Shaping a minibinder for a Pasteurellaceae DNA repair protein

The target, a DNA repair protein from Pasteurellaceae or possibly one domain of it: MAKLVCINQIENKIRLLQREREQVVKHLALVDDKLQKLEHALEVLQHRHSVNEYNTANFTYKLYKRLFKGKLRKMLIEVLKQEPNRSFTVNELITLVLIKDGQAGKPITAQHTVSMRGALRHWLNKGIVERIEYNVVNIRWQLKQQ

The starting design, a 78-residue minibinder with four helices: SEEEEELTEQIEALVTVVAELIPDLSYLAEEYEEVTSEEQLKDFVYVALQALYDSDFSDEELKESFMQTLMGYLAEIN

This is the structural model for those sequences.
């Protein structure tokens, strides 16, 4: 004999609520972990006078020069879109972005490399860029195809 | 020295705060873990400043506060 239709519907509802409960528990655990991390960081930062107090007493921020004059993430996307089917190395992307930023020919430094990897990771996480690893030393980046 | 250790702890704490409050910048925590020298720490601070400038985080006052704090640390590193 087949089960009553109403029993099947109730069983299905129970299963959906159990899944929802599991997600709520997971979310609470994530929130608790974040709170613990932030509370610890706050304790560390409170051991010293505020950097704002230091900054109001001197001109340090006036001497700061950005690595890129423009928005790196934006310029990176613009470079990729000019050749949407091409894959690029990090150094190729830095070179092209520096040209776009009015800094053609500037030597590539570790600061540039780390910054570019960060921008690429940003777009990778958003599903807009993909990473192609041929081997450990031959890693290329491109707009996500399709 | 105690001052260098305290500065390093404060930078790490700030990176933790940035990573938790601006999820888009969570990768900075991973990059900071690779910092082992004063020159690398200076490089990291410049990278963090660029990342904050580039971010679309809507709380501009908090973003500016993070940037000003990092610039203060840069002055201490020399």
């Amino acid at each position: 004999m087949a089960k009553l239709v109403c029993i099947n519907q109730i069983e299905n509802k129970i299963r959906l609520l159990q899944r929802e409960r599991e997600q709520v528990v997971k979310h609470l655990a994530l929130v608790d972990d974040k709170l613990q991390k932030l509370e610890h960081a706050l304790e560390v930062l409170q051991h010293r006078h505020s950097v704002n107090e230091y900054n109001t007493a001197n001109f340090t921020y006036k001497l700061y020069k950005r690595l890129f004059k423009g928005k790196l993430r934006k310029m990176l996307i613009e470079v990729l879109k000019q050749e949407p089917n091409r894959s690029f190395t990090v150094n190729e992307l830095i070179t092209l972005v520096l040209i776009k930023d009015g800094q053609a020919g500037k030597p590539i430094t570790a600061q540039h490399t780390v910054s570019m990897r960060g921008a690429l990771r940003h777009w990778l996480n958003k599903g807009i860029v993909e990473r192609i690893e041929y081997n450990v030393v031959n890693i290329r980046w491109q707009l996500k195809q399709q | 020295s105690e001052e260098e250790e305290e500065l390093t702890e404060q930078i790490e704490a700030l990176v933790t705060v940035v990573a938790e409050l601006i999820p888009d910048l969570s990768y900075l925590a991973e990059e900071y873990e690779e910092v082992t020298s004063e020159e690398q720490l200076k490089d990291f601070v410049y990278v963090a400043l660029q990342a904050l400038y580039d971010s679309d985080f809507s709380d501009e006052e908090l973003k500016e506060s993070f940037m000003q704090t990092l610039m203060g640390y840069l002055a201490e590193i020399n």

The site on the target includes a helical stretch from K34 to L45, a loop from Y64 to K71, and another helical stretch from A110 to K126. The binder's first helix lies along the first stretch, its second meets the last, and its third reaches both that stretch and the loop. Each round makes two substitutions in the running best, which is initially the starting design. All structures and outcomes here come from computer prediction, and none has been checked by experiment.

Round 1. Q: Would D to N at position 24, with Q to K at 50, bind better or worse than the running best? A: Far worse, by prediction, with no reliable placement on the target. Binder D24 originally forms a salt bridge with target R73, while binder Q50 hydrogen-bonds to the backbone of target L67 and F68. Removing a negative charge and adding a positive one probably suits this basic surface poorly. The starting design stays.

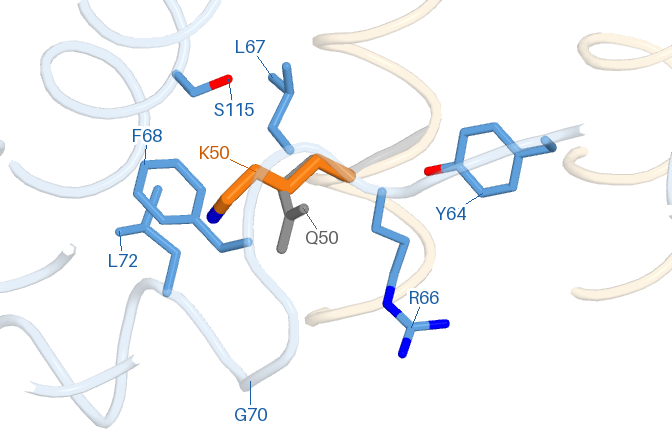
Q to K at 50, overlaid on the earlier pose near target R66, L67 and F68, with the old side chain gray, the new one orange and target residues blue. These views use one predicted model apiece and draw its polar contacts as dashes; the discussion ignores those that don't recur across predictions.

Round 2. Q: What should we expect from Y to E at position 53 and T to V at 69? A: Expect roughly unchanged binding. Binder Y53 rests against target R66 and K71, whereas the glutamate makes a salt bridge with R66. Binder D54 meanwhile loses its hold on target L72, so gains and losses may cancel. Position 69 makes no lasting contact either way. Neither substitution is kept.

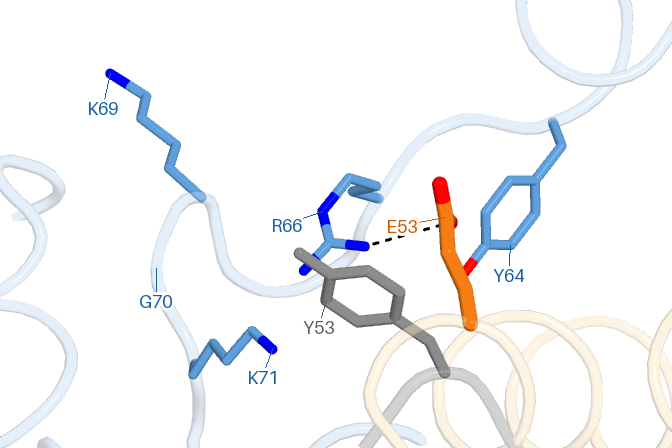
Y to E at 53, beside target Y64, R66 and K71.

Round 3. Q: Gain, loss or no change from Q to D at position 10 and E to L at 31? A: A large predicted loss, leaving no trustworthy bound structure. Binder Q10 lies against target L45 and hydrogen-bonds to R48, and the shorter aspartate may not reach. Leucine cannot make binder E31's salt bridge with target R121, but this pair alone cannot tell us which change matters.

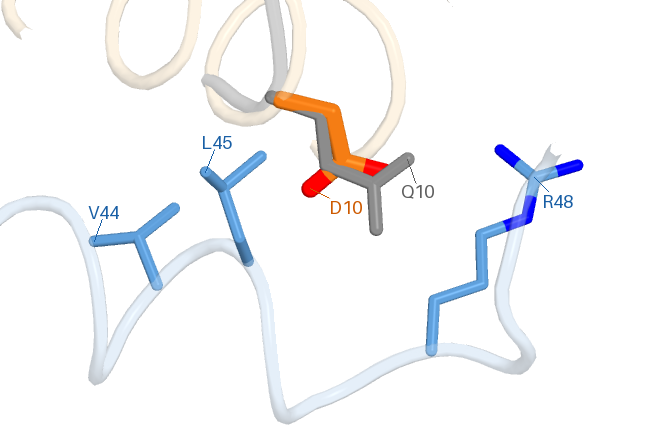
Q to D at 10, overlaid on the earlier pose near target V44, L45 and R48.

Round 4. Q: I'm considering a variant with Y to R at position 53 and G to E at 72. Does it bind better or worse? A: Predicted binding drops sharply, and the complex becomes uncertain. Arginine replaces a tyrosine lying against target R66 and K71, so repulsion between positive charges is a plausible cause. Binder G72 has no regular partner, and the effect of glutamate there is unknown.

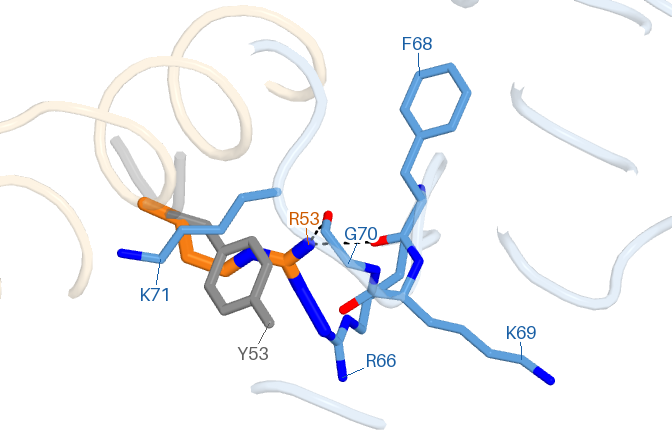
Y to R at 53, near target R66, K69 and K71.

Round 5. Q: What happens with E to A at position 31 and D to F at 43? A: Expect much weaker binding; no convincing arrangement emerges. Alanine offers little to cover target V114, which binder E31 touches. Phenylalanine is bulky and cannot reproduce binder D43's hydrogen bond to target Q111. Either could be responsible, and the starting design remains the running best.

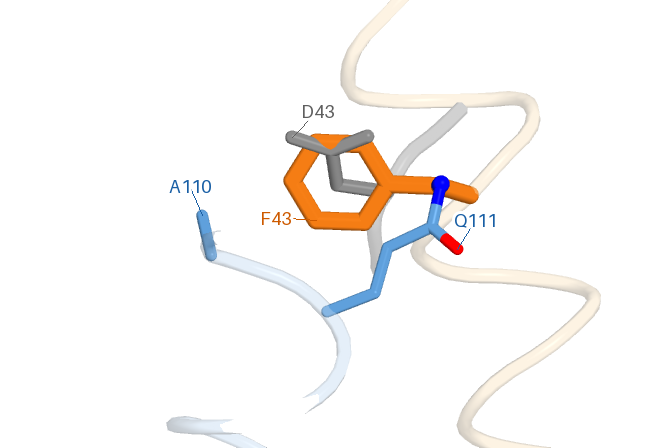
D to F at 43, next to target A110 and Q111.

Round 6. Q: Gain, loss or no change from V to F at position 17 and Y to F at 27? A: A large computed loss, without a dependable binding mode. Binder V17 fits against target L38, where a ring might be too big. Binder Y27 lies over target G118 and R121. Phenylalanine keeps that ring and drops only the hydroxyl, so the original contacts suggest no clear penalty there.

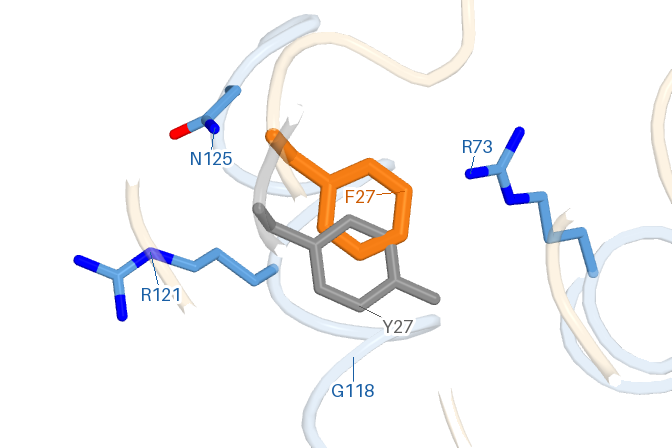
Y to F at 27, near target R73, G118, R121 and N125.

Round 7. Q: Is binding better or worse with Y to M at position 53 and D to N at 54? A: Much worse in the model, which cannot settle on a complex. Binder D54 forms a salt bridge with target R73 and hydrogen-bonds to the backbone of L72 and R73. Asparagine keeps the size but removes the charge, which may be costly here. Methionine also takes away the ring resting against target R66 and K71.

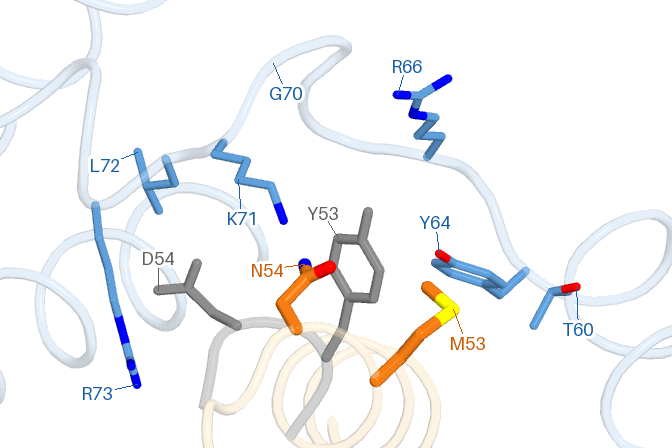
Y to M at 53 and D to N at 54, near target R66, K71, L72 and R73.

Round 8. Q: What would you expect from Y to E at position 53 and G to Q at 72? A: Expect stronger binding, probably. Binder E53 trades the tyrosine's contacts with target K71 for a salt bridge to R66 and a hydrogen bond to Y64. Binder Q72 only grazes target N52, N55 and T56. Since the same glutamate gave no net gain in round 2 with a different partner, the credit belongs to the pair. This becomes the running best.

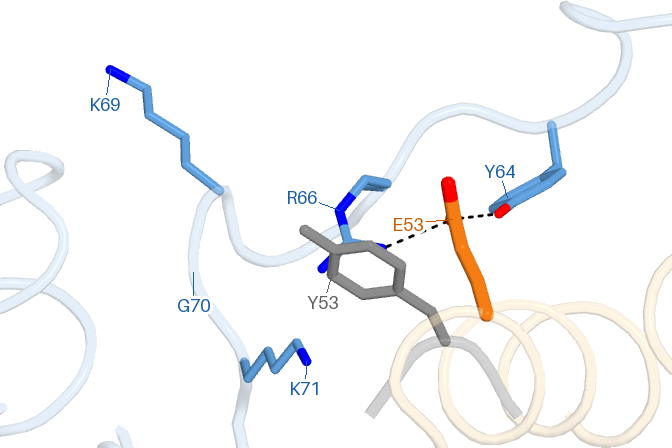
Y to E at 53, with target Y64, R66 and K71.

Round 9. Q: Gain, loss or no change from E to D at position 20 and E to Y at 53? A: A large loss is predicted. Binder E20 forms salt bridges with target K34 and K37, while the shorter aspartate keeps only K34. The restored tyrosine touches target K71 again but gives up the R66 salt bridge. Losing both charge pairs may explain the drop, and the round 8 design stays.

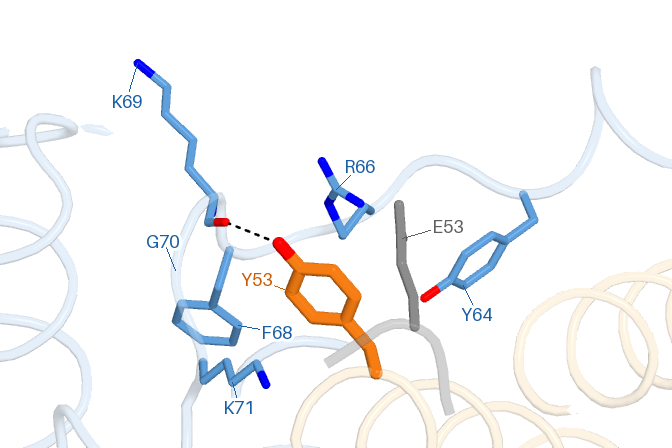
E to Y at 53, near target Y64, R66, K69 and K71.

Round 10. Q: Would Q to L at position 10, with Q to E at 50, bind better or worse? A: Far worse, as modelled. Binder L10 lies against target V44, L45 and R48 but lacks the glutamine's hydrogen bond to the V44 backbone. Binder E50 keeps the bond to target L67's backbone and adds a salt bridge with R66. Elsewhere, binder D24 loses its salt bridge to target K126. This mixture does not readily explain so large a drop.

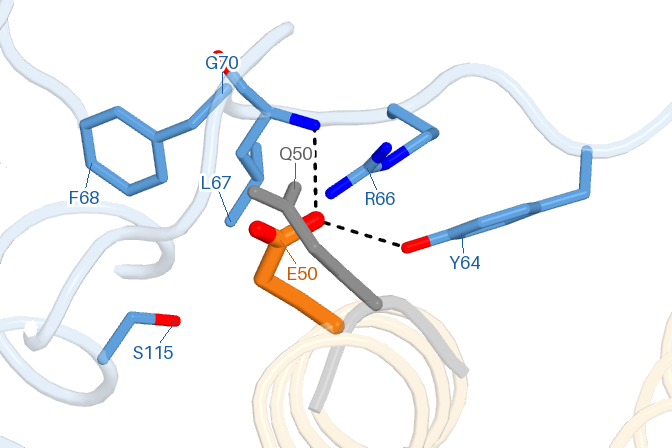
Q to E at 50, beside target Y64, R66, L67 and F68.

Round 11. Q: What should we expect from Q to L at position 10 and N to Q at 78? A: Expect weaker binding. Leucine again forfeits the hydrogen bond to target V44, and binder V17 and L21 lose contact with target L38. Binder position 78 goes from no regular contact to merely brushing target L63. Every pair that replaces Q10 has now fared worse, suggesting that its long polar side chain helps seat the first helix.

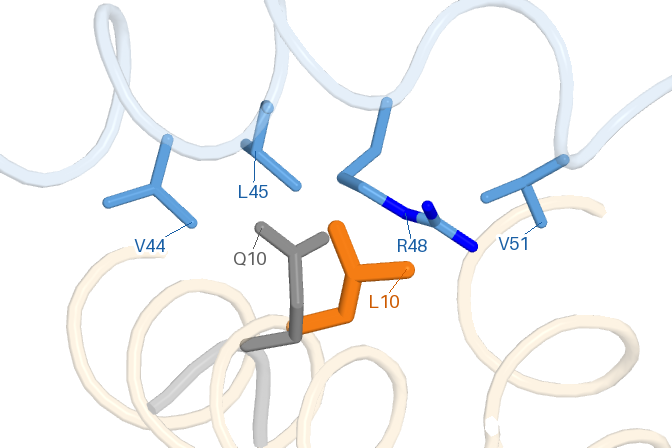
Q to L at 10, against target V44, L45 and R48.

Round 12. Q: Gain, loss or no change from L to T at position 7 and Y to V at 46? A: A predicted loss. Binder Y46 spans target Y64, K65, L67 and Q111 and hydrogen-bonds to the K65 backbone, while valine reaches only L67 and Q111. Threonine at binder position 7 gives up just a faint touch on target R48. The missing ring is the likelier cause, though it is not tested alone.

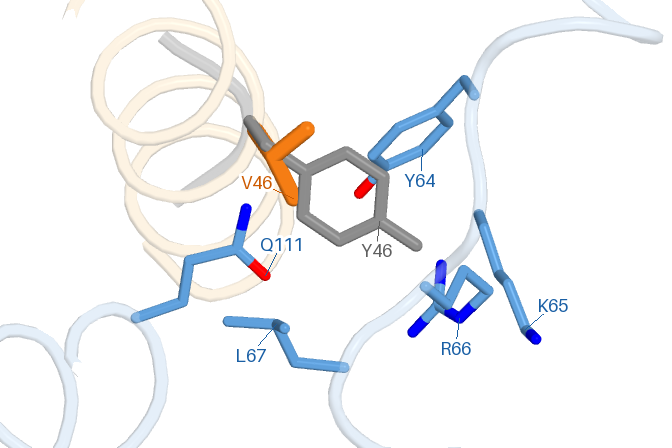
Y to V at 46, near target Y64, K65, L67 and Q111.

Round 13. Q: I'm weighing E to L at position 31 with Q to E at 50. Does that bind better or worse? A: Far better; predicted binding improves greatly. Binder L31 gives up a hydrogen bond to target G118 but covers both V114 and G118, a small nonpolar patch. Binder E50 adds a salt bridge to target R66 and hydrogen-bonds to the backbone of F68 as well as L67. Each substitution appeared earlier in a losing pair that replaced Q10, which casts more suspicion on those partners. Both enter the running best, with their separate contributions unknown.

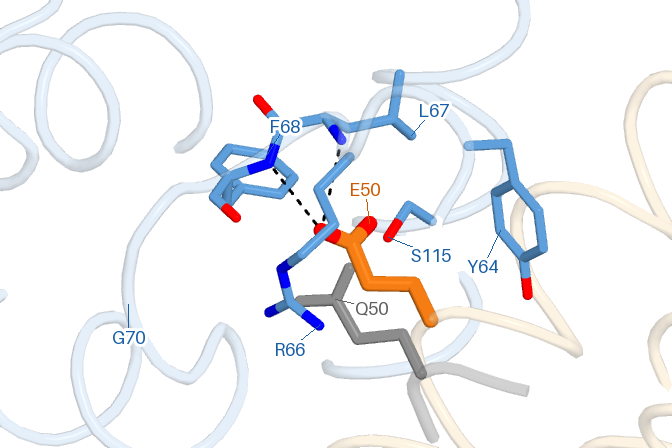
Q to E at 50, with target R66, L67 and F68.

Round 14. Q: What would you expect from E to W at position 20 and Y to D at 27? A: Expect far weaker binding. Tryptophan still touches target K34 and L38 but cannot form the glutamate's salt bridge with K34. Aspartate hydrogen-bonds to target H122, yet gives up the tyrosine's coverage of G118 and H122, and binder D24 also loses contact with H122. Both substitutions plausibly hurt, and the round 13 design stays.

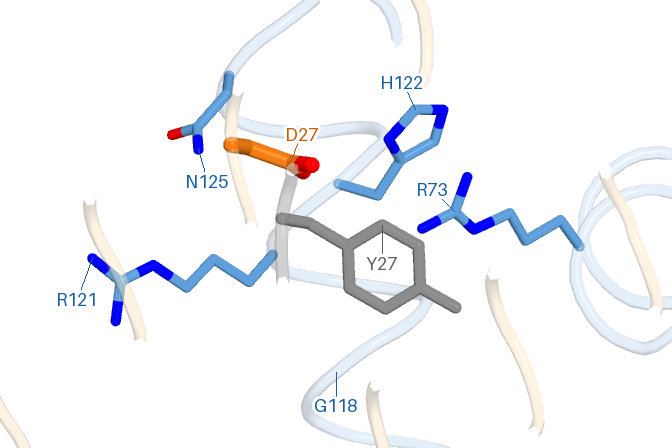
Y to D at 27, near target G118, R121 and H122.

Round 15. Q: Gain, loss or no change from L to M at position 49 and M to A at 71? A: Essentially no predicted change. Methionine at binder position 49 meets target Y64 just as leucine does. Alanine at 71 keeps target F59 but loses Y64, while binder E50 picks up contact with that ring, perhaps compensating. The pair is not carried forward.

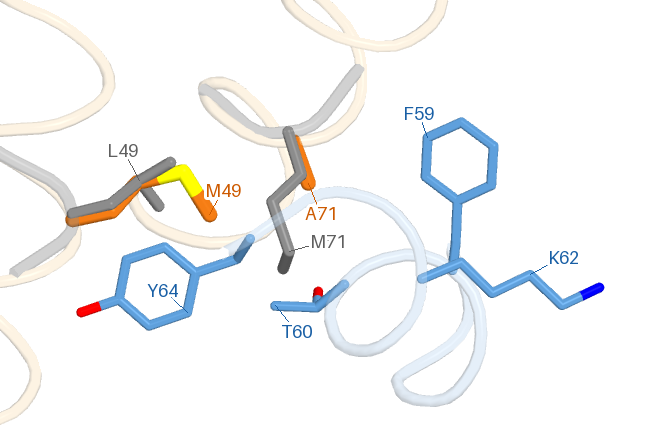
L to M at 49 and M to A at 71, around target F59 and Y64.

Round 16. Q: Is binding better or worse with E to Y at position 64 and Q to L at 72? A: Neither; it is predicted to be about the same. Binder E64 only skims target T56, and its replacement finds no consistent partner. Binder position 72 exchanges contact with target Y54 for contact with F59. This edge of the interface appears tolerant, and the running best is unchanged.

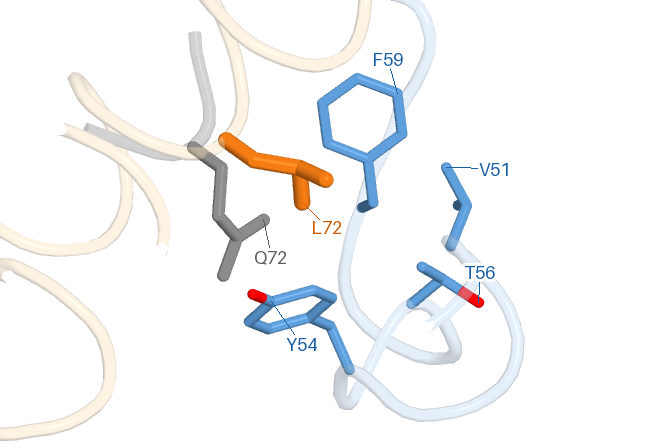
Q to L at 72, near target Y54 and F59.

Round 17. Q: What should we expect from V to E at position 17 and D to N at 54? A: Expect much weaker binding, with no credible bound structure. Binder V17 sits lightly against target A41 and L45, an unpromising place for a charge. Binder D54 now pairs with target R66, a salt bridge that asparagine cannot make. Both positions also featured in earlier losses, though always alongside another substitution.

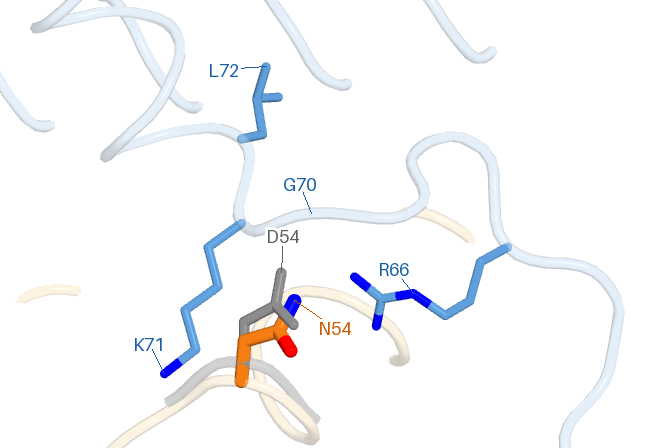
D to N at 54, overlaid on the earlier pose near target R66, K71 and L72.

The best design overall comes from round 13. It carries E to L at position 31, Q to E at 50, Y to E at 53 and G to Q at 72. Its interface is modelled with confidence, and it is predicted to bind far better than the start.

The final sequence: SEEEEELTEQIEALVTVVAELIPDLSYLAELYEEVTSEEQLKDFVYVALEALEDSDFSDEELKESFMQTLMQYLAEIN

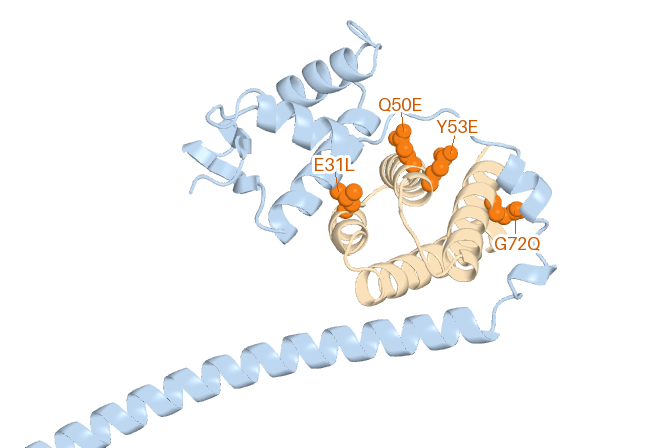
The final complex, with the target pale blue, the binder pale orange and side chains that differ from the start as orange spheres.

So what does this target want? Paired substitutions leave individual effects uncertain, but the predictions favor acidic side chains facing its basic ones. Binder E50, E53 and D54 gather around target R66, with E50 also bonding to the loop's backbone. Binder E20 pairs with target K34, binder D24 with target K126, and binder E30 and E34 with target R121.

Between these charges, the predictions favor fitted nonpolar contacts: leucine at binder position 31 over target V114 and G118, and tyrosines at 27 and 46 against target H122 and Y64, respectively. They also favor keeping binder Q10 and D43, which hydrogen-bond to target R48 and Q111. Binder positions 49, 64, 71 and 72 appear to allow some variation.

On this computed evidence, avoid positive charges at binder positions 50 and 53, neutralizing D24 or D54, and replacing Q10 or E20. Also avoid shrinking either of those tyrosines, or putting bulk or charge at position 17.